# Fitting a nanobody to the surface of HigB

How does a protein grip a surface where carboxylates and lysines lie beside aliphatic and aromatic side chains? Covering the nonpolar groups pays, but stripping water from a charge is costly unless a partner replaces it. That was the problem posed by a largely helical site on our target, the bacterial endoribonuclease HigB.

The target sequence: MAFAKIKHRGLKEVFIKGRSSRIGYQYQANATRILDFLDVIHELEDCNGYRDFHSLKGNRKGQYAMSVSGNYRIVFTYRDGDVTIEDFADYH

The starting binder, a nanobody: QVQLVESGGALVQPGGSLRLSCAASGFTYNFRVMRWYRQAPGKEREWVAGITGTSGLTSYEDSVKGRFTISRDDARNTVYLQMNSLKPEDTAVYYCAKRVYSLDSSAKTYWGQGTQVTVSS

Computed backbone of the complex, before any changes:
């Protein structure tokens, strides 16, 4: 699979440059691992059991999440073999 | 510029083995995800396998799982595809590929020239 788009600027900087001032330093290593994982997998089912992968509900229905650290998650969508990184979000 | 050069393609009998190599150069940042694709005559190019850089995670297309192994040697900037238990349906031109992402533009995929694998009795 591949990224169609990385909508969050901080995650895009981490993925491309290896660091970003827009993401707390403590999250950047795990964010990098998650982005590399999502870039290499073949199908969405490969995410099962990885970093609390789950579907979101409510106004984020159709989106998925993985845990970065603490309450922070990477939110993404999947369509036709492509991943869009939607957000880096703090969930309580 | 990014350059990718595949080698190791050959004519082999069914059940045989080959190891493909992909030498990569011209990267200005990380040597992250590398991929193998293949294209059989009259068919679209299809993904075969991928490998991450640091974590070494691998992913495979279902029809090659258990027979093919992707690996990398970062000191030589080279990615390998070990192909075992080859079948006639594995006959294709094999390409390595690198997707490059930039801050101000869309992703761009760089391809090698390909190496021919032919599995025939």
């Amino acid at each position: 699979m591949a990224f169609a788009k990385i909508k969050h600027r901080g995650l895009k900087e981490v993925f491309i440059k290896g660091r970003s001032s827009r993401i707390g330093y403590q999250y950047q290593a795990n964010a990098t691992r998650i982005l590399d994982f999502l870039d290499v997998i073949h199908e969405l089912e490969d995410c099962n059991g990885y970093r609390d992968f789950h579907s979101l509900k409510g106004n984020r229905k159709g989106q998925y999440a993985m845990s970065v650290s603490g309450n922070y998650r990477i939110v993404f969508t999947y369509r036709d073999g492509d991943v869009t990184i939607e957000d880096f979000a703090d969930y309580h | 510029q990014v350059q990718l050069v595949e080698s190791g393609g050959a004519l082999v009998q069914p059940g045989g083995s080959l190891r493909l190599s992909c030498a990569a150069s011209g990267f200005t940042y990380n040597f992250r995800v590398m991929r193998w694709y293949r294209q059989a005559p009259g068919k679209e190019r299809e993904w075969v396998a991928g490998i991450t850089g640091t974590s070494g995670l691998t992913s495979y297309e279902d029809s090659v799982k258990g027979r093919f192994t992707i690996s990398r040697d970062d000191a030589r900037n080279t990615v390998y595809l070990q192909m075992n238990s080859l079948k006639p349906e594995d006959t294709a031109v094999y390409y390595c590929a690198k997707r490059v992402y930039s801050l101000d533009s869309s992703a761009k995929t760089y391809w090698g020239q390909g190496t021919q694998v032919t599995v025939s009795s």

All structures and binding outcomes here were computed, and none was measured. Numbering runs sequentially along each chain, without an antibody scheme.

Initially, the binder's CDR1 loop lay against HigB's Phe15, Asp36 and Asp39, CDR2 covered its Phe37 and Val40, and CDR3 reached its N-terminus and the helix bearing Lys12 and Ile16. Each variant was made from the best design so far, the parent sequence.

## CDR2 and its neighbouring loops

Basically, p.Leu57Ile in CDR2 pushed predicted binding upward. Leucine had rested on HigB's Phe37, whereas isoleucine also reached its Tyr50, suggesting a better fit to this aromatic pair. Ile57 was carried forward.

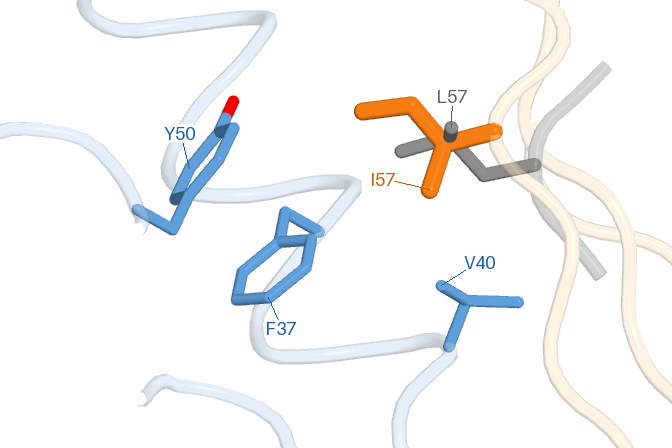
The p.Leu57Ile site, with the old side chain gray, the new one orange, and HigB's Phe37, Val40 and Tyr50 blue. Here and below, any dashes link polar atoms that lie close in one sampled model; some don't hold up in repeat predictions, and the text doesn't count them.

With p.Val33Ile, p.Ser102Asp and p.Leu103Lys in place, the binder was predicted to fall far short of the parent sequence. In CDR1, Val33 had nestled against HigB's Asp36, Asp39 and Val40. In CDR3, Ser102 had only grazed the target, while Leu103 lay along its Lys12, Glu13, Ile16 and Lys17. Placing lysine among lysines may have hurt, but no reliable complex emerged to test that idea.

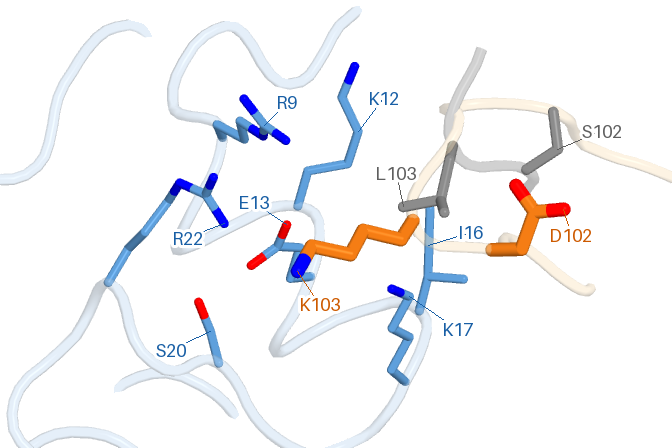
The p.Leu103Lys and p.Ser102Asp substitutions, overlaid on the parent's pose near HigB's Lys12, Glu13, Ile16 and Lys17.

Were the binder to take on p.Val33Tyr alone, the prediction ran, the result would be a large loss of binding. The binder could no longer be placed with confidence, probably because a phenol ring overfilled valine's space against HigB's Asp36, Asp39 and Val40.

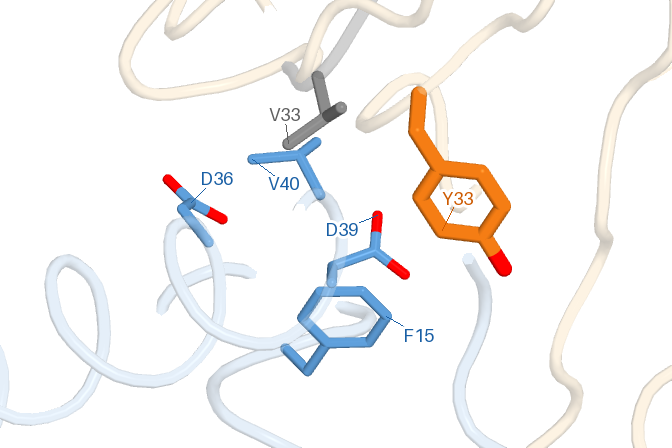
The p.Val33Tyr site with HigB's Phe15, Asp36, Asp39 and Val40.

Together, p.Ile51Pro and p.Gly53Arg in CDR2 and p.Ser105Thr in CDR3 strongly disfavored modelled binding. Ile51 and Gly53 had brushed HigB's Val40 and Asp36, respectively, and Ser105 had hydrogen-bonded to its Lys12. The variant had no dependable pose. Proline might have distorted the backbone, or arginine crowded the helix, but neither was tried alone.

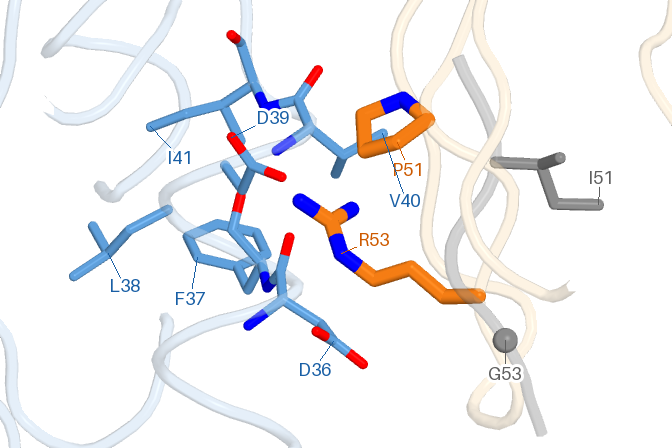
The p.Gly53Arg and p.Ile51Pro substitutions, overlaid on the parent's pose beside HigB's Asp36 through Ile41.

After p.Ile57Gln, the binder was expected to hold HigB about as tightly as the parent sequence did. Glutamine still touched the target's Phe37 and Tyr50 and added a hydrogen bond to the latter, perhaps just repaying the cost of desolvating its amide. Ile57 stayed.

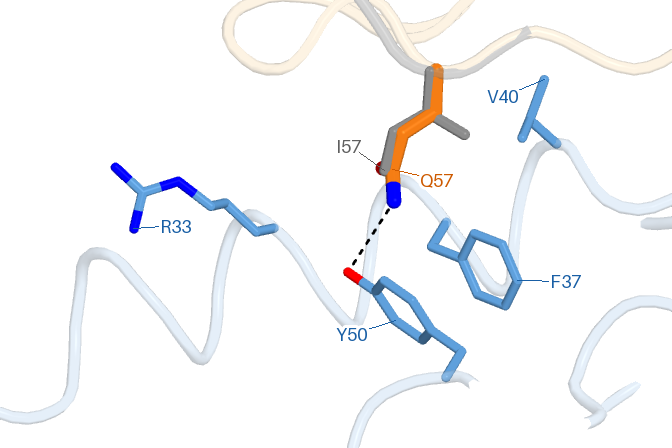
The p.Ile57Gln site with HigB's Phe37 and Tyr50.

## CDR3 and the target's N-terminal region

Applied to this binder, p.Tyr101Ser was predicted to be highly detrimental. Tyrosine had packed against HigB's Phe3, Phe15, Ile16 and Asp39, hydrogen-bonding to both the Phe3 backbone and Asp39. Serine kept a hydroxyl but presumably lacked the reach and surface to bridge them, and no trustworthy arrangement remained.

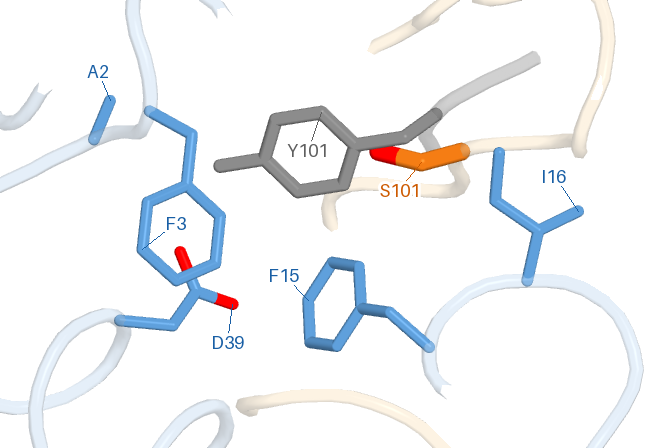
The p.Tyr101Ser substitution, overlaid on the parent's pose among HigB's Phe3, Phe15, Ile16 and Asp39.

In essence, p.Ser105Gly moved computed binding upward. Serine's hydrogen bond to HigB's Lys12 disappeared, and glycine made no lasting contact, so the contacts did not explain the gain. Gly105 joined the parent sequence.

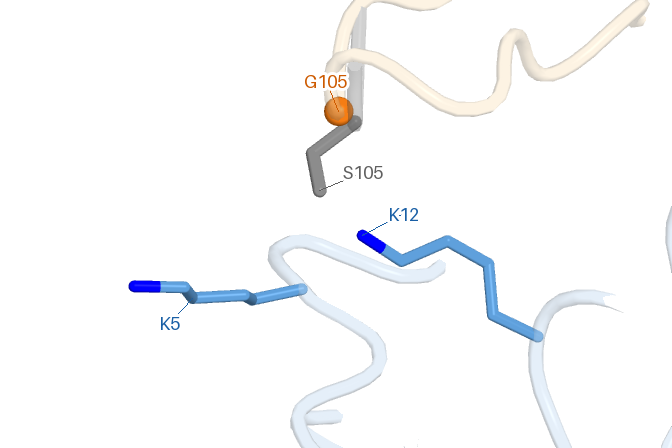
The p.Ser105Gly site with HigB's Lys5 and Lys12.

## Around the target's helical aspartates

With p.Arg32Thr in CDR1, the modelled binder badly underperformed the parent sequence. Arginine had formed a salt bridge with HigB's Asp36, leaned on its Phe15 and hydrogen-bonded to that residue's backbone. Short, neutral threonine kept none of this. The binder's Tyr29, Val33 and Ile57 also lost contacts, although its Ser59 gained packing on HigB's Val40.

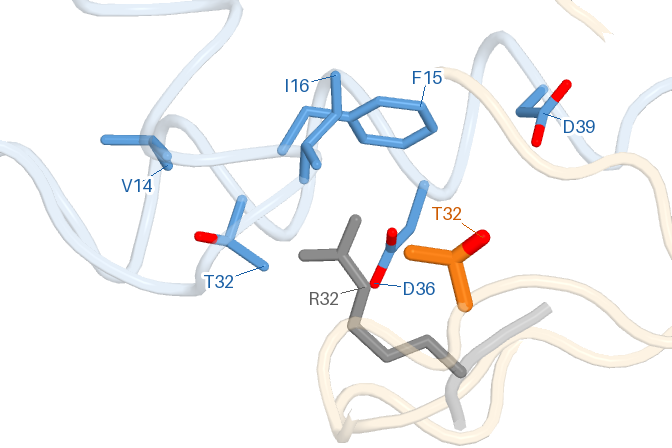
The p.Arg32Thr site with HigB's Phe15, Asp36 and Asp39.

Were the binder to adopt p.Tyr29Pro, p.Thr54Glu and p.Arg99Glu, the expected result would be a loss of binding. Proline gave up CDR1's packing on HigB's Ile16 and Lys17. In CDR2, Glu54 gained a salt bridge to the target's Arg33, while in CDR3, Glu99 brought negative charge near its Asp39. Lost packing and repulsion plausibly outweighed the new pairing.

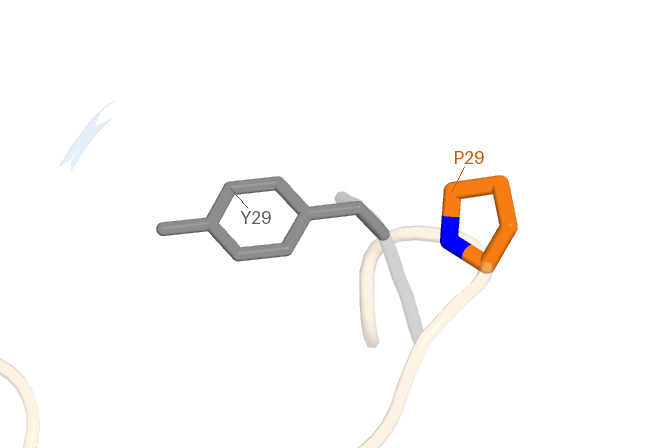
The p.Tyr29Pro site, with the old binder overlaid on the new pose and no target residue close enough to draw.

Within the binding loops, p.Arg32Tyr with p.Ile57Leu heavily disfavored predicted binding. The pair removed the charge facing HigB's Asp36 and the isoleucine that reached its Tyr50, leaving the pose uncertain. Because the starting binder had docked with Leu57, suspicion fell mainly on Tyr32, though it was not isolated.

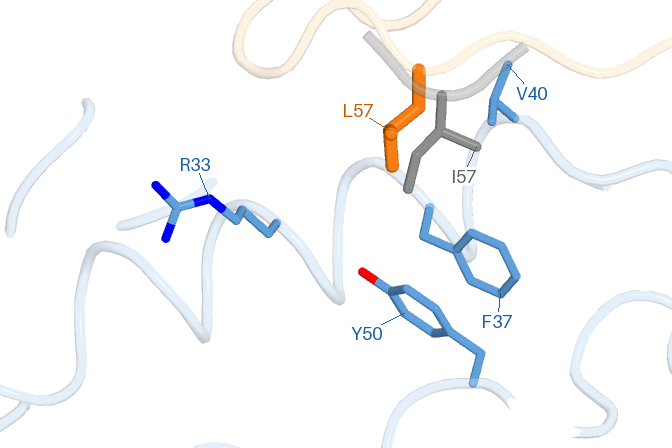
The p.Ile57Leu site with HigB's Phe37, Val40 and Tyr50.

After p.Arg35Met, p.Thr52Ala and p.Ser59Leu, the binder was predicted to hold on more tightly than the parent sequence. In CDR1, methionine surrendered arginine's salt bridge and backbone hydrogen bond to HigB's Asp39, whose backbone bonded to the binder's Arg99 instead. In CDR2, Ala52 preserved packing on the target's Asp36 and Val40, and Leu59 settled onto its Val40, Ile41 and Asp46, which serine had merely skimmed. Added nonpolar burial was a plausible cause, but the effects could not be separated. All three were carried forward.

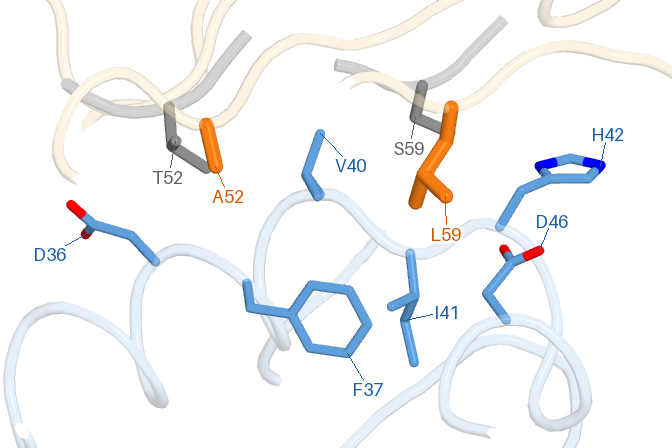
The p.Ser59Leu and p.Thr52Ala sites with HigB's Asp36, Val40, Ile41 and Asp46.

Applied to this new parent sequence, p.Arg32Thr was again predicted to be detrimental, though less severely. The links to HigB's Phe15 and Asp36 vanished as before. New backbone hydrogen bonds from the binder's Thr54 and Ser55 to that aspartate may have cushioned the loss.

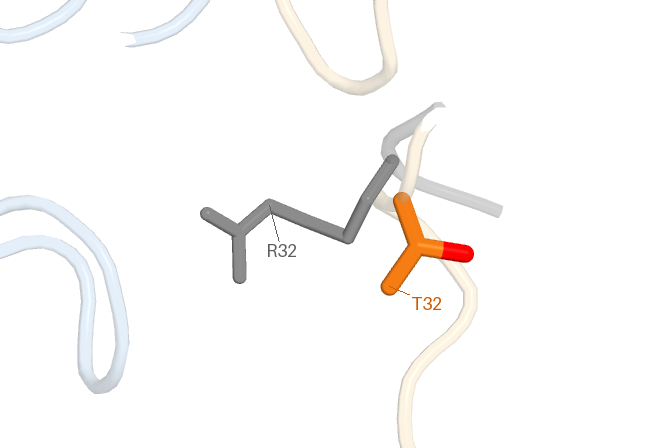
The p.Arg32Thr site, with the old binder overlaid on the new pose and no target residue near enough to show.

Basically, p.Met35Arg with p.Ser102Tyr drove predicted binding upward. The restored arginine formed a salt bridge with HigB's Asp39 and hydrogen bonds to its Met1 and Asp39 backbones, while Tyr102, like serine, only grazed the target's Ile16. The binder's Arg32, Thr54 and Arg99 each gave up some contact. Arg35 seemed the likelier contributor, without being isolated, and both substitutions were kept.

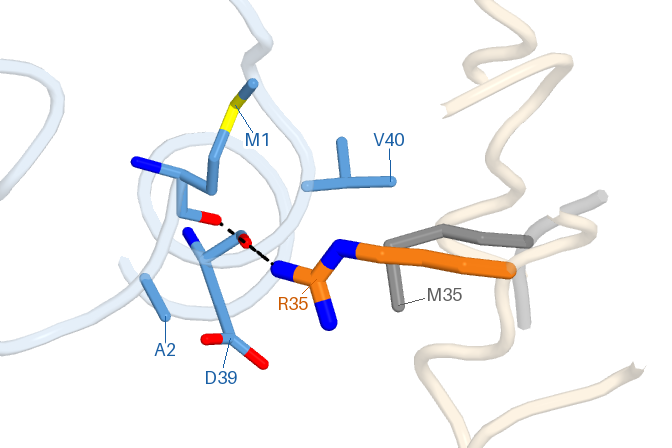
The p.Met35Arg site with HigB's Met1, Ala2, Asp39 and Val40.

## The centre and edges of the interface

With p.Val33Leu, p.Gly50Ala and p.Tyr101Gly in place, computed binding fell far below that of the parent sequence. No credible complex was found. Glycine removed the ring spanning HigB's Phe3, Phe15, Ile16 and Asp39, while the other substitutions added bulk near its Val40. Given the earlier serine variant, losing Tyr101 might have sufficed.

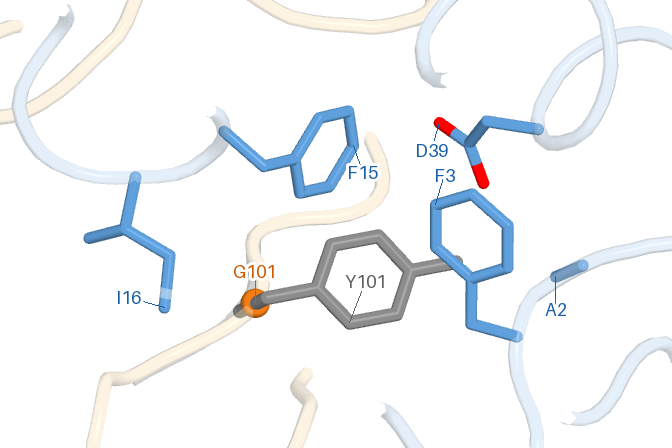
The p.Tyr101Gly substitution, overlaid on the parent's pose among HigB's Phe3, Phe15, Ile16 and Asp39.

Were the binder to take on p.Arg99Ala, the predicted result would be a steep loss of binding. Arginine had scarcely met HigB's Ala2 and Phe3, and alanine actually packed against that Ala2, so direct contacts offered no explanation. Positive charge near the target's Asp39 may have mattered, consistent with the earlier variant containing Glu99.

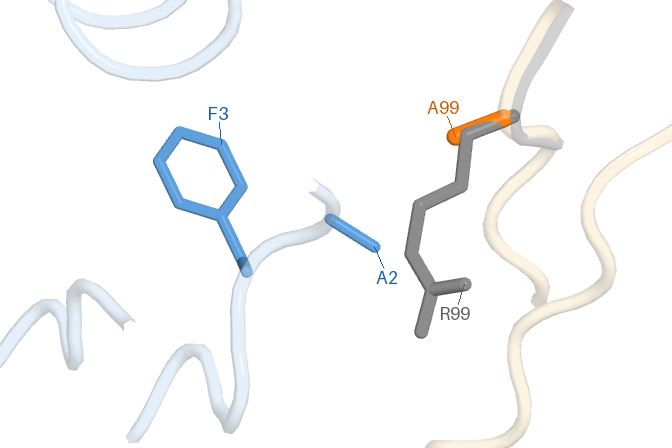
The p.Arg99Ala site with HigB's Ala2 and Phe3.

Within CDR2, p.Leu59Arg disfavored modelled binding. Arginine gained a salt bridge to HigB's Asp46 and touched its Phe37, but abandoned its Val40 and Ile41. The ion pair was apparently worth less than leucine's nonpolar packing, and Leu59 stayed.

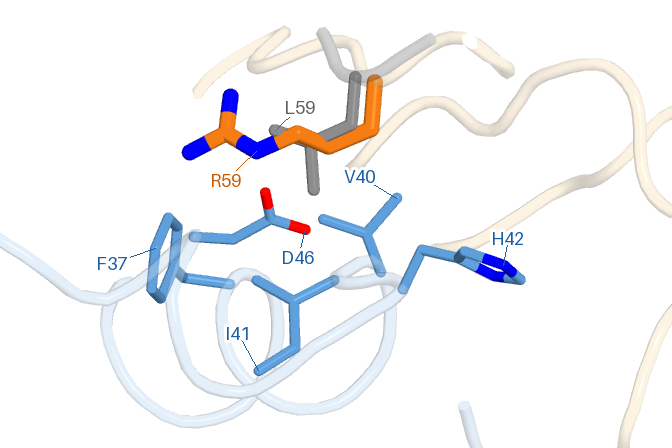
The p.Leu59Arg site with HigB's Phe37, Val40, Ile41 and Asp46.

## The whole interface

The best design combined p.Thr52Ala, p.Leu57Ile, p.Ser59Leu, p.Ser102Tyr and p.Ser105Gly. It was predicted to bind far better than the starting nanobody, through a confidently modelled interface.

Its sequence: QVQLVESGGALVQPGGSLRLSCAASGFTYNFRVMRWYRQAPGKEREWVAGIAGTSGITLYEDSVKGRFTISRDDARNTVYLQMNSLKPEDTAVYYCAKRVYYLDGSAKTYWGQGTQVTVSS

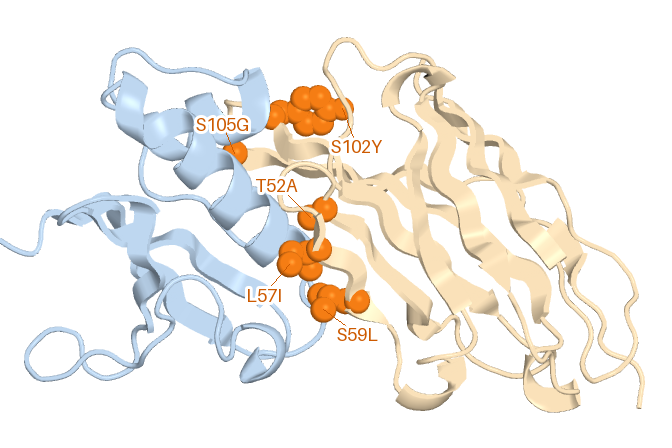
The final complex, with HigB pale blue, the binder pale orange, and side chains that differ from the start as orange spheres.

So what did HigB want from a binder? The predictions favored arginines at binder positions 32 and 99, the first paired with the target's Asp36, the second valuable despite little contact. Arginine at 35 suited the target's Asp39, although one improved variant lacked it. At the centre, they favored Tyr101 for its combination of ring and hydroxyl, and compact Val33.

In CDR2, they favored isoleucine or glutamine at 57, reaching HigB's Phe37 and Tyr50, and nonpolar leucine at 59, covering its Val40 and Ile41, with room for a small residue at 52. Glycine was preferred to serine at 105 in CDR3. They argued against bulk at 33, shrinking Tyr101, removing Arg32 or Arg99, and trading the nonpolar packing at 59 for a salt bridge.